# Side-chain swaps in a minibinder against a Moraxella DUF305 protein

The target is a DUF305 domain-containing protein from Moraxella. Its site combines a largely hydrophobic helix near the N-terminus with C-terminal helices, where nonpolar patches lie among glutamates, glutamines and lysines.

Target sequence: MINQRSKCKQTVIKAVKYLFIGSVMAGGLTGCSQTDEPSGTIKQSRPNKFSDDYHQSYAQIIQELGQTIQNQSLSTDINHQFVSTMLNHQQAAVMMAYVQLKFGSDKQALNIAQRSIDIQQAQMAWMRQWLANDALTHERTEQSPHLAFNGYESYDTQTLITAANSQTADKVFIHLMQMHQLQAIHMAEQALEMGLDAEVAALAEDIIITQTTELKALQNWLHDAD

Starting minibinder, 84 residues: NRLDENPRLRRRFEAFQLQLRFIHEMLAEFLSEEDRERLRERFDEFMSPESVEEFVRENEDASDDEFFARYQNRFVDMVVNTLQ

Predicted structure:
């Protein structure tokens, strides 16, 4: 009993052993809270889009992205799967960056958010044009949803609550955007491994480069804030 | 070395290092200030250019999958050993 810190160490040790198999972060670490909160219980309400509370805004964005991706009609063509999925993923990133512009205060974190919007909106415009052209030049058949692109999973809202509960709006943005951009990089690398047409591969490479640059900026902000 | 010879592999490895840094940051949120600092010191050593260059050299013959798996296991071992 006097070893609550020892119990937290054991929970962290167990969590790190399983982090690379899936999204165990929320479930594996809730037992380390310094508060006696019920584990695994998240009460969901239907918040307004872009509510005044930035926690609710992020939770809504992430929940809606997860539902959108789960409900996608996925082509058997990996190019179409990647572009349509990444477009939705980047729309959520842009919405999260707007939450930072609304609620954040640190000049550098606001600049990171603005640059993220500018870069990703340009990539999204390309993806929208590609999808429009694809619809004109290809007839897509029914898809097989299980195999083609499952490198993305929705965030656990409990991870959002745990990571963000006592943090500033700036720090919440920095943490959530890191996770989001890591998922984008992972999806792009997976899609490249499965084989993409040259123009879609070039987009995937550009996304990896720009998201890696942003990820470094996010992590540097945390180092400087310590 | 294999990373110098394969720019795509180099980028994947750098992204993986950023993922490990994020994981380290998230794990640290659940630790005491003392354990957080100990883990940060060991993580900085783990990420040092010298440590990385040695790992790359020692694993030139691994497949890409084995290379990443070994680096991941090295990270897991570092966290476990630091916190025991």
């Amino acid at each position: 009993m006097i070893n609550q810190r020892s119990k937290c160490k054991q929970t962290v040790i167990k969590a790190v052993k399983y982090l690379f198999i899936g999204s165990v972060m929320a479930g594996g670490l809730t037992g380390c809270s310094q508060t006696d909160e019920p584990s695994g219980t998240i009460k969901q309400s239907r918040p307004n889009k872009f509510s005044d509370d930035y926690h609710q805004s992020y939770a809504q964005i992430i929940q809606e992205l997860g539902q959108t991706i789960q409900n996608q009609s996925l082509s058997t063509d990996i190019n179409h799967q990647f572009v349509s999925t990444m477009l939705n993923h980047q729309q959520a990133a842009v919405m999260m960056a707007y939450v930072q512009l609304k609620f954040g205060s640190d000049k550098q974190a606001l600049n990171i958010a603005q640059r993220s919007i500018d870069i990703q909106q340009a990539q999204m415009a390309w993806m929208r044009q590609w999808l429009a052209n694809d619809a004109l030049t290809h007839e897509r058949t029914e898809q097989s949803p299980h195999l083609a692109f499952n490198g993305y999973e929705s965030y656990d809202t409990q991870t959002l609550i745990t990571a963000a509960n006592s943090q500033t709006a700036d720090k919440v943005f920095i943490h959530l955007m890191q996770m989001h951009q890591l998922q984008a990089i992972h999806m792009a690398e997976q899609a490249l491994e499965m084989g993409l047409d040259a123009e879609v591969a070039a987009l995937a490479e550009d996304i990896i480069i720009t998201q890696t640059t942003e990820l470094k900026a996010l992590q540097n902000w945390l180092h400087d804030a310590d | 070395n294999r990373l110098d010879e394969n720019p795509r592999l180099r980028r994947r490895f750098e992204a993986f290092q950023l993922q490990l840094r994020f994981i380290h940051e998230m794990l640290a949120e659940f630790l005491s200030e003392e354990d957080r600092e100990r883990l940060r010191e060991r993580f900085d050593e783990f990420m040092s250019p010298e440590s990385v260059e040695e790992f790359v050299r020692e694993n030139e013959d691994a497949s890409d999958d084995e290379f990443f798996a070994r680096y991941q296991n090295r990270f897991v071992d570092m966290v476990v050993n630091t916190l025991q």

All structures and outcomes here are computed, with no measured affinities behind them.

Binder helix 1 initially runs from target Glu189 and Glu205, past target Met179 and Leu182, to the target's N-terminal helix, which binder helix 4 also covers. Each step alters the working design, the best so far. Residues are the binder's unless marked as the target's.

## Step 1: Arg8Pro+Phe16Leu+Leu18Glu

Arg8Pro+Phe16Leu+Leu18Glu scores far below the starting design and has no reliable pose. Proline cannot reproduce Arg8's salt bridges to target Glu189 and Glu205 and may distort helix 1. Glutamate puts charge where Leu18 lies against target Leu215 and Lys216. Phe16 has no stable target contact to lose.

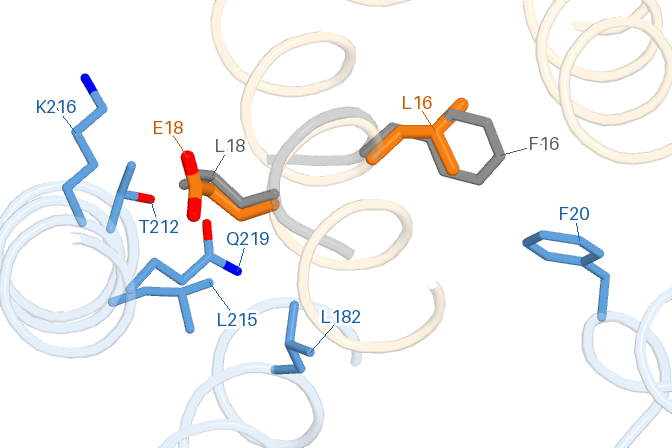
Leu18Glu+Phe16Leu overlaid on the earlier pose near target Leu215 and Lys216, with old side chains gray, new ones orange and target residues blue. Dashes in these pictures mark polar contacts in a single prediction; only those that persist from model to model count as bonds in the text.

## Step 2: Arg11His+Leu18Met+Phe22Asn

With Arg11His+Leu18Met+Phe22Asn, predicted affinity is much lower and placement is uncertain. Phe22 sits against target Gln178, Met179 and Leu182, a mostly nonpolar patch that probably suits asparagine poorly. Histidine, usually neutral, is also unlikely to maintain Arg11's salt bridge to target Glu205.

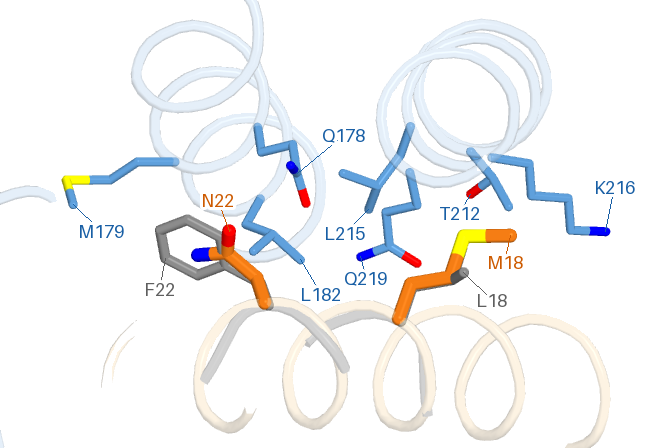
Phe22Asn+Leu18Met on the earlier pose, beside target Met179, Leu182 and Leu215.

## Step 3: Leu20Thr+Leu31Phe+Val80Tyr

Leu20Thr+Leu31Phe+Val80Tyr is a far poorer predicted binder, without a dependable pose. Loop residue Leu31 touches target Val12, and Val80 in helix 4 meets target Ile13 and Lys17. Aromatic rings may crowd these spots. Leu20 has no steady target partner, so any effect there may involve the binder's fold.

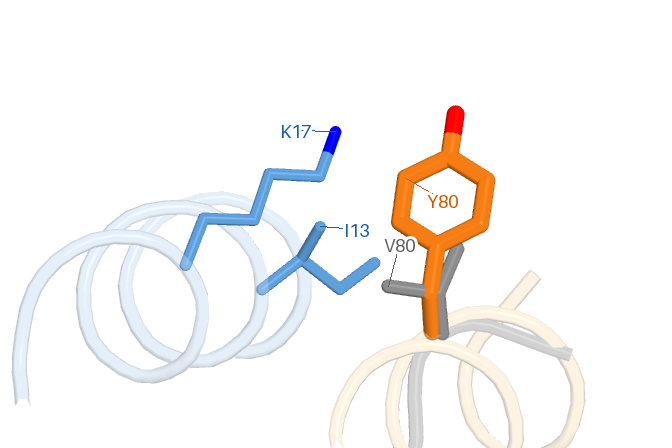
Val80Tyr superimposed on the earlier pose, with target Ile13 and Lys17.

## Step 4: Arg8Lys+Ser32Trp+Val76Lys

After Arg8Lys+Ser32Trp+Val76Lys, the modelled interaction gets much weaker and no clear pose emerges. Lys8 retains positive charge, though with different geometry, and tryptophan adds bulk where Ser32 only grazes target Arg5. Val76 rests on target Val16 and Lys17, so lysine there could face both a nonpolar surface and a like charge.

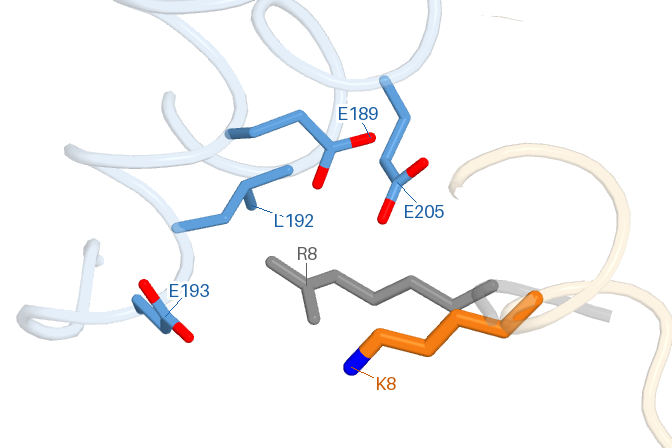
Arg8Lys on the earlier pose, among target Glu189, Glu193 and Glu205.

## Step 5: Arg11Lys+Leu27His+Leu31Ile

Arg11Lys+Leu27His+Leu31Ile scores far below the working design and cannot be placed reliably. Leu27 nestles among target Val12, Val16 and Leu29, where polar histidine is a plausible mismatch. The other swaps are conservative, but could still disturb contacts with target Glu205 and Val12.

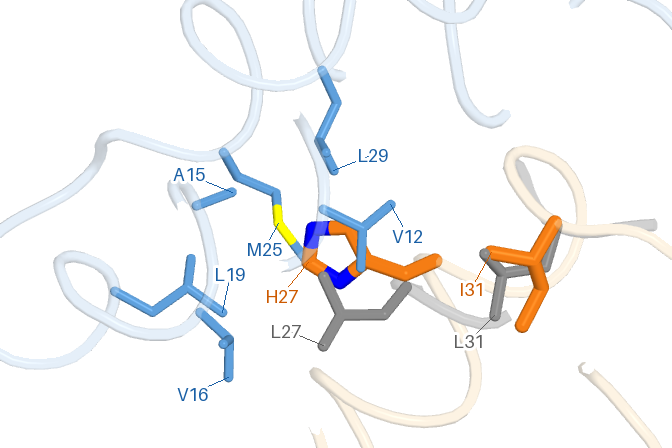
Leu27His+Leu31Ile overlaid on the earlier pose, near target Val12, Val16 and Leu29.

## Step 6: Arg8Asn+Arg11Ala+Gln72Lys

Predicted affinity for Arg8Asn+Arg11Ala+Gln72Lys is much lower, with the pose unresolved. Both arginines pair with target Glu205, and Arg8 also with target Glu189, so neutral replacements presumably forfeit that attraction. The effect of replacing Gln72, which touches target Phe20, cannot be separated.

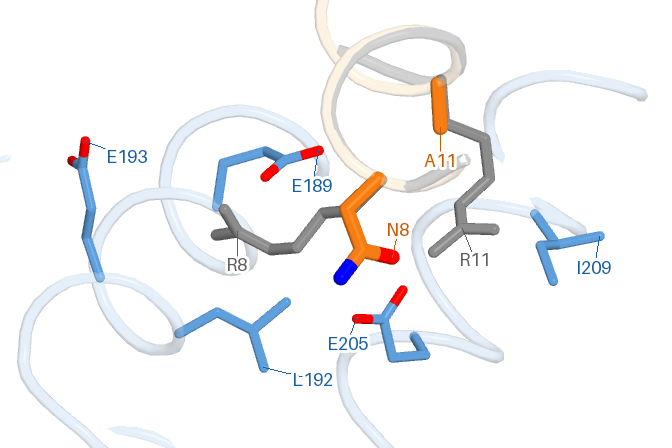
Arg8Asn+Arg11Ala on the earlier pose, with target Glu189 and Glu205.

## Step 7: Arg8Leu+Glu29Leu+Leu83Glu

Arg8Leu+Glu29Leu+Leu83Glu makes a far poorer predicted binder, again of uncertain placement. Leucine can supply neither Arg8's salt bridges nor Glu29's to target Lys171. Conversely, Glu83 brings charge where leucine covers target Val12 and Ile13. Any of these mismatches could contribute.

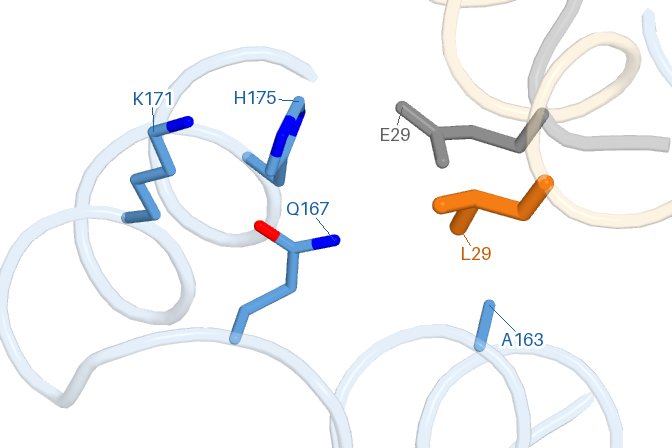
Glu29Leu beside target Gln167, Lys171 and His175.

## Step 8: Arg21Leu+Met26Asn+Phe30Met

With Arg21Leu+Met26Asn+Phe30Met, the modelled interaction gets far weaker and lacks a trustworthy pose. Leucine's side chain cannot make Arg21's hydrogen bond to target Gln219. Asparagine is shorter and more polar than Met26, which reaches target Met25 and His175, while position 30 gives up a ring against target Leu29, Cys32 and Thr162. The starting sequence remains the working design.

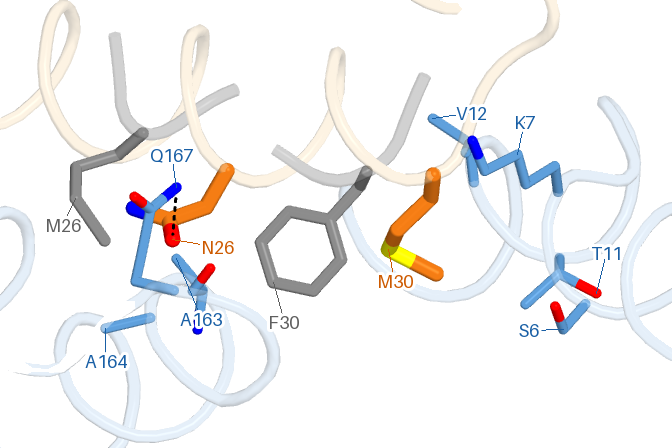
Phe30Met+Met26Asn near target Thr11, Val12, Ala163 and Ala164.

## Step 9: Ala15His+Ser32Met+Gln72Arg

Ala15His+Ser32Met+Gln72Arg scores far above the starting design and becomes the working design. Where Ala15 hardly reaches the target, His15 touches target Tyr152 and hydrogen-bonds to target Glu189. Met32 lies along target Arg5, which serine only brushes. Arg72 keeps the contact with target Phe20 and adds a salt bridge to target Glu153.

Longer reach may explain the gain, but no swap is isolated and the pose shifts. Leu18 moves from target Leu215 and Lys216 to target Leu182, Phe22 picks up target Leu215, and Arg8 meets target Glu193 as Arg12 loses its salt bridge there.

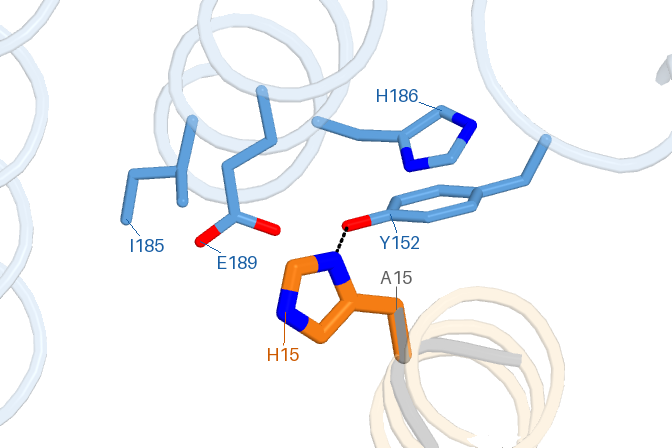
Ala15His near target Tyr152 and Glu189, with the old binder laid onto the new pose.

## Step 10: Arg8Asn+Ile23Met+Asp35Tyr

For Arg8Asn+Ile23Met+Asp35Tyr, predicted affinity is much lower. Met23 keeps isoleucine's contacts with target Leu19 and Phe20 and adds target Tyr155 and Met179. Asn8 still touches target Glu193, but without positive charge. In helix 2, Tyr35 trades a salt bridge to target Arg5 for a hydrogen bond to target Lys9. The lost charge pairing may outweigh the extra packing.

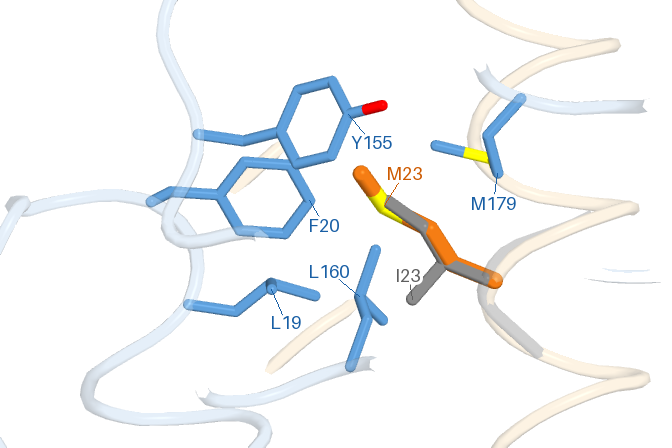
Ile23Met among target Leu19, Phe20, Tyr155 and Met179.

## Step 11: Gln19Glu+Phe30Met+Glu37Arg

Gln19Glu+Phe30Met+Glu37Arg scores about level with the working design and is not kept. Position 19 moves from target Tyr152 and Tyr155 to target Leu182, Met30 preserves contact with target Thr11 and Val12, and position 37 stays unengaged. The pose shifts, pairing Arg11 with target Glu205 but parting Phe22 from target Leu215. Gains and losses appear to cancel.

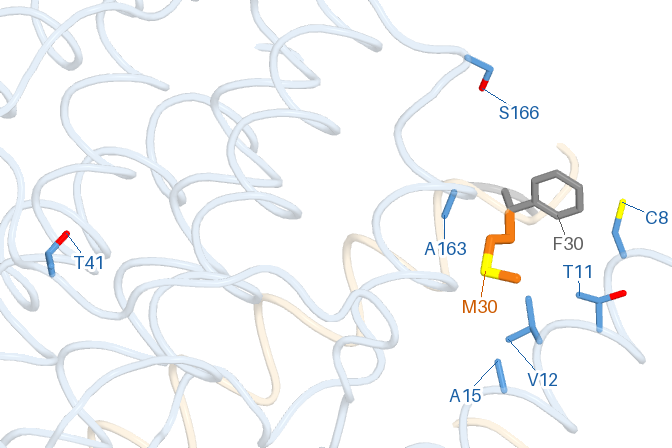
Phe30Met beside target Thr11, Val12 and Ala163.

## Step 12: Arg8His+Glu29Asn+Arg72Trp

Arg8His+Glu29Asn+Arg72Trp is a much poorer predicted binder with no settled pose. Neutral replacements cannot sustain the salt bridges from Glu29 to target Lys171 or from Arg72 to target Glu153, and His8 offers little charge near target Glu193. Weaker electrostatic attraction is a likely cause.

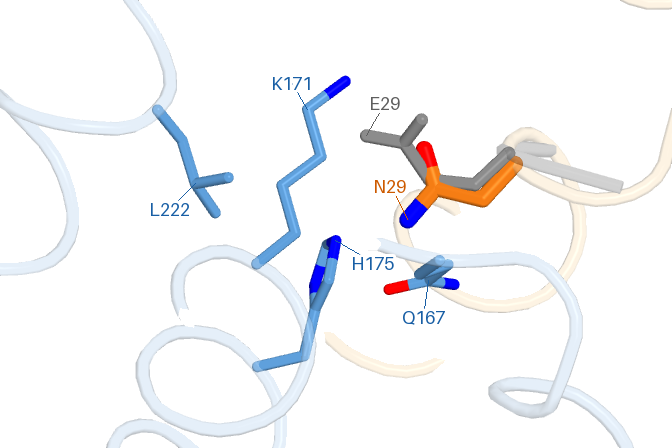
Glu29Asn on the earlier pose, with target Gln167, Lys171 and His175.

## Step 13: Arg8Leu+Gln19His+Phe22Tyr

The modelled interaction for Arg8Leu+Gln19His+Phe22Tyr gets weaker. In a shifted pose, Leu8 loses target Glu193, and His19 leaves target Tyr152 and Tyr155 for target Leu182. Tyr22 retains target Gln178, Met179 and Leu182 but not target Leu215 or Gln219. The missing charge or the added hydroxyl could be responsible.

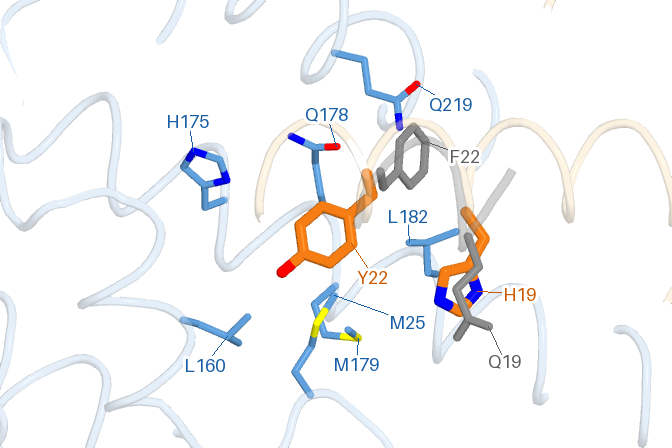
Phe22Tyr+Gln19His near target Gln178, Met179 and Leu182.

## Step 14: Phe22Val+Phe30Met+Asp44Glu

Phe22Val+Phe30Met+Asp44Glu is a better predicted binder and is carried forward. Val22 keeps target Gln178 and Met179, adds target His175, and gives up target Leu182, Leu215 and Gln219. Leu18 now reaches the latter two, perhaps because valine leaves room. Flexible Met30 adds target Ala163 to its contacts with target Thr11 and Val12, while position 44 stays off the interface. The gain comes despite His15 losing its hydrogen bond to target Glu189, and cannot be assigned to one swap.

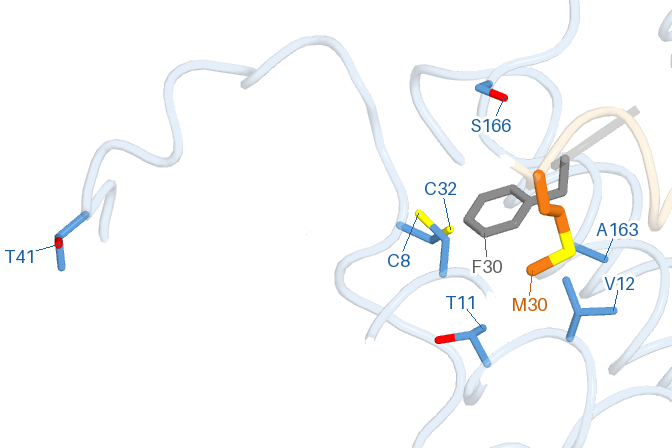
Phe30Met among target Cys8, Thr11, Val12 and Ala163.

## Step 15: Arg11Asp+Leu18Lys+Val79Leu

With Arg11Asp+Leu18Lys+Val79Leu, predicted affinity is far lower. Arg11's salt bridge to target Glu189 gives way to an aspartate near target Glu193, probably a repulsive pairing. Lys18 holds target Leu182 but loses target Leu215 and Gln219. Leu79 reaches target Val12 as well as target Val16, evidently without compensating.

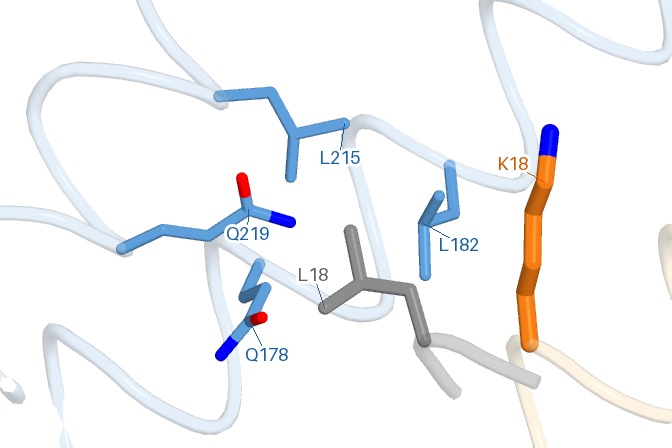
Leu18Lys beside target Leu182, Leu215 and Gln219.

## The resulting design

The best design comes from step 14 and scores far above the start. It carries Ala15His+Phe22Val+Phe30Met+Ser32Met+Asp44Glu+Gln72Arg, and its interface is confidently predicted.

Final sequence: NRLDENPRLRRRFEHFQLQLRVIHEMLAEMLMEEDRERLRERFEEFMSPESVEEFVRENEDASDDEFFARYRNRFVDMVVNTLQ

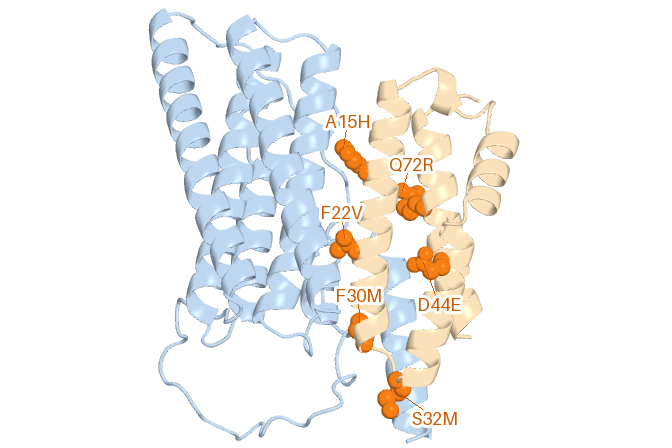
The whole final complex, with the target pale blue, the binder pale orange and side chains that differ from the start as orange spheres.

## What the predictions favor

Because swaps always come in groups, preferences at single positions are inferences. The predictions favor a nonpolar stripe on helix 1: Leu18 and Val22 against the target's C-terminal helices, followed by Ile23, Met26, Leu27 and Met30. Leu31 and helix 4's Phe75, Val76, Val79, Val80 and Leu83 cover the target's N-terminal helix.

Around this core, they favor arginines at 8 and 11 facing target Glu193 and Glu189, and acids at 29 and 35 facing target Lys171 and Arg5. The longer His15, Met32 and Arg72 help as a group, ending against target Leu182, Arg5 and Phe20, respectively.

They disfavor replacing Arg8, Arg11 or Glu29, and putting polar or charged side chains at 18, 22, 26, 27, 76 or 83. Added packing does not appear to repay lost charge complementarity.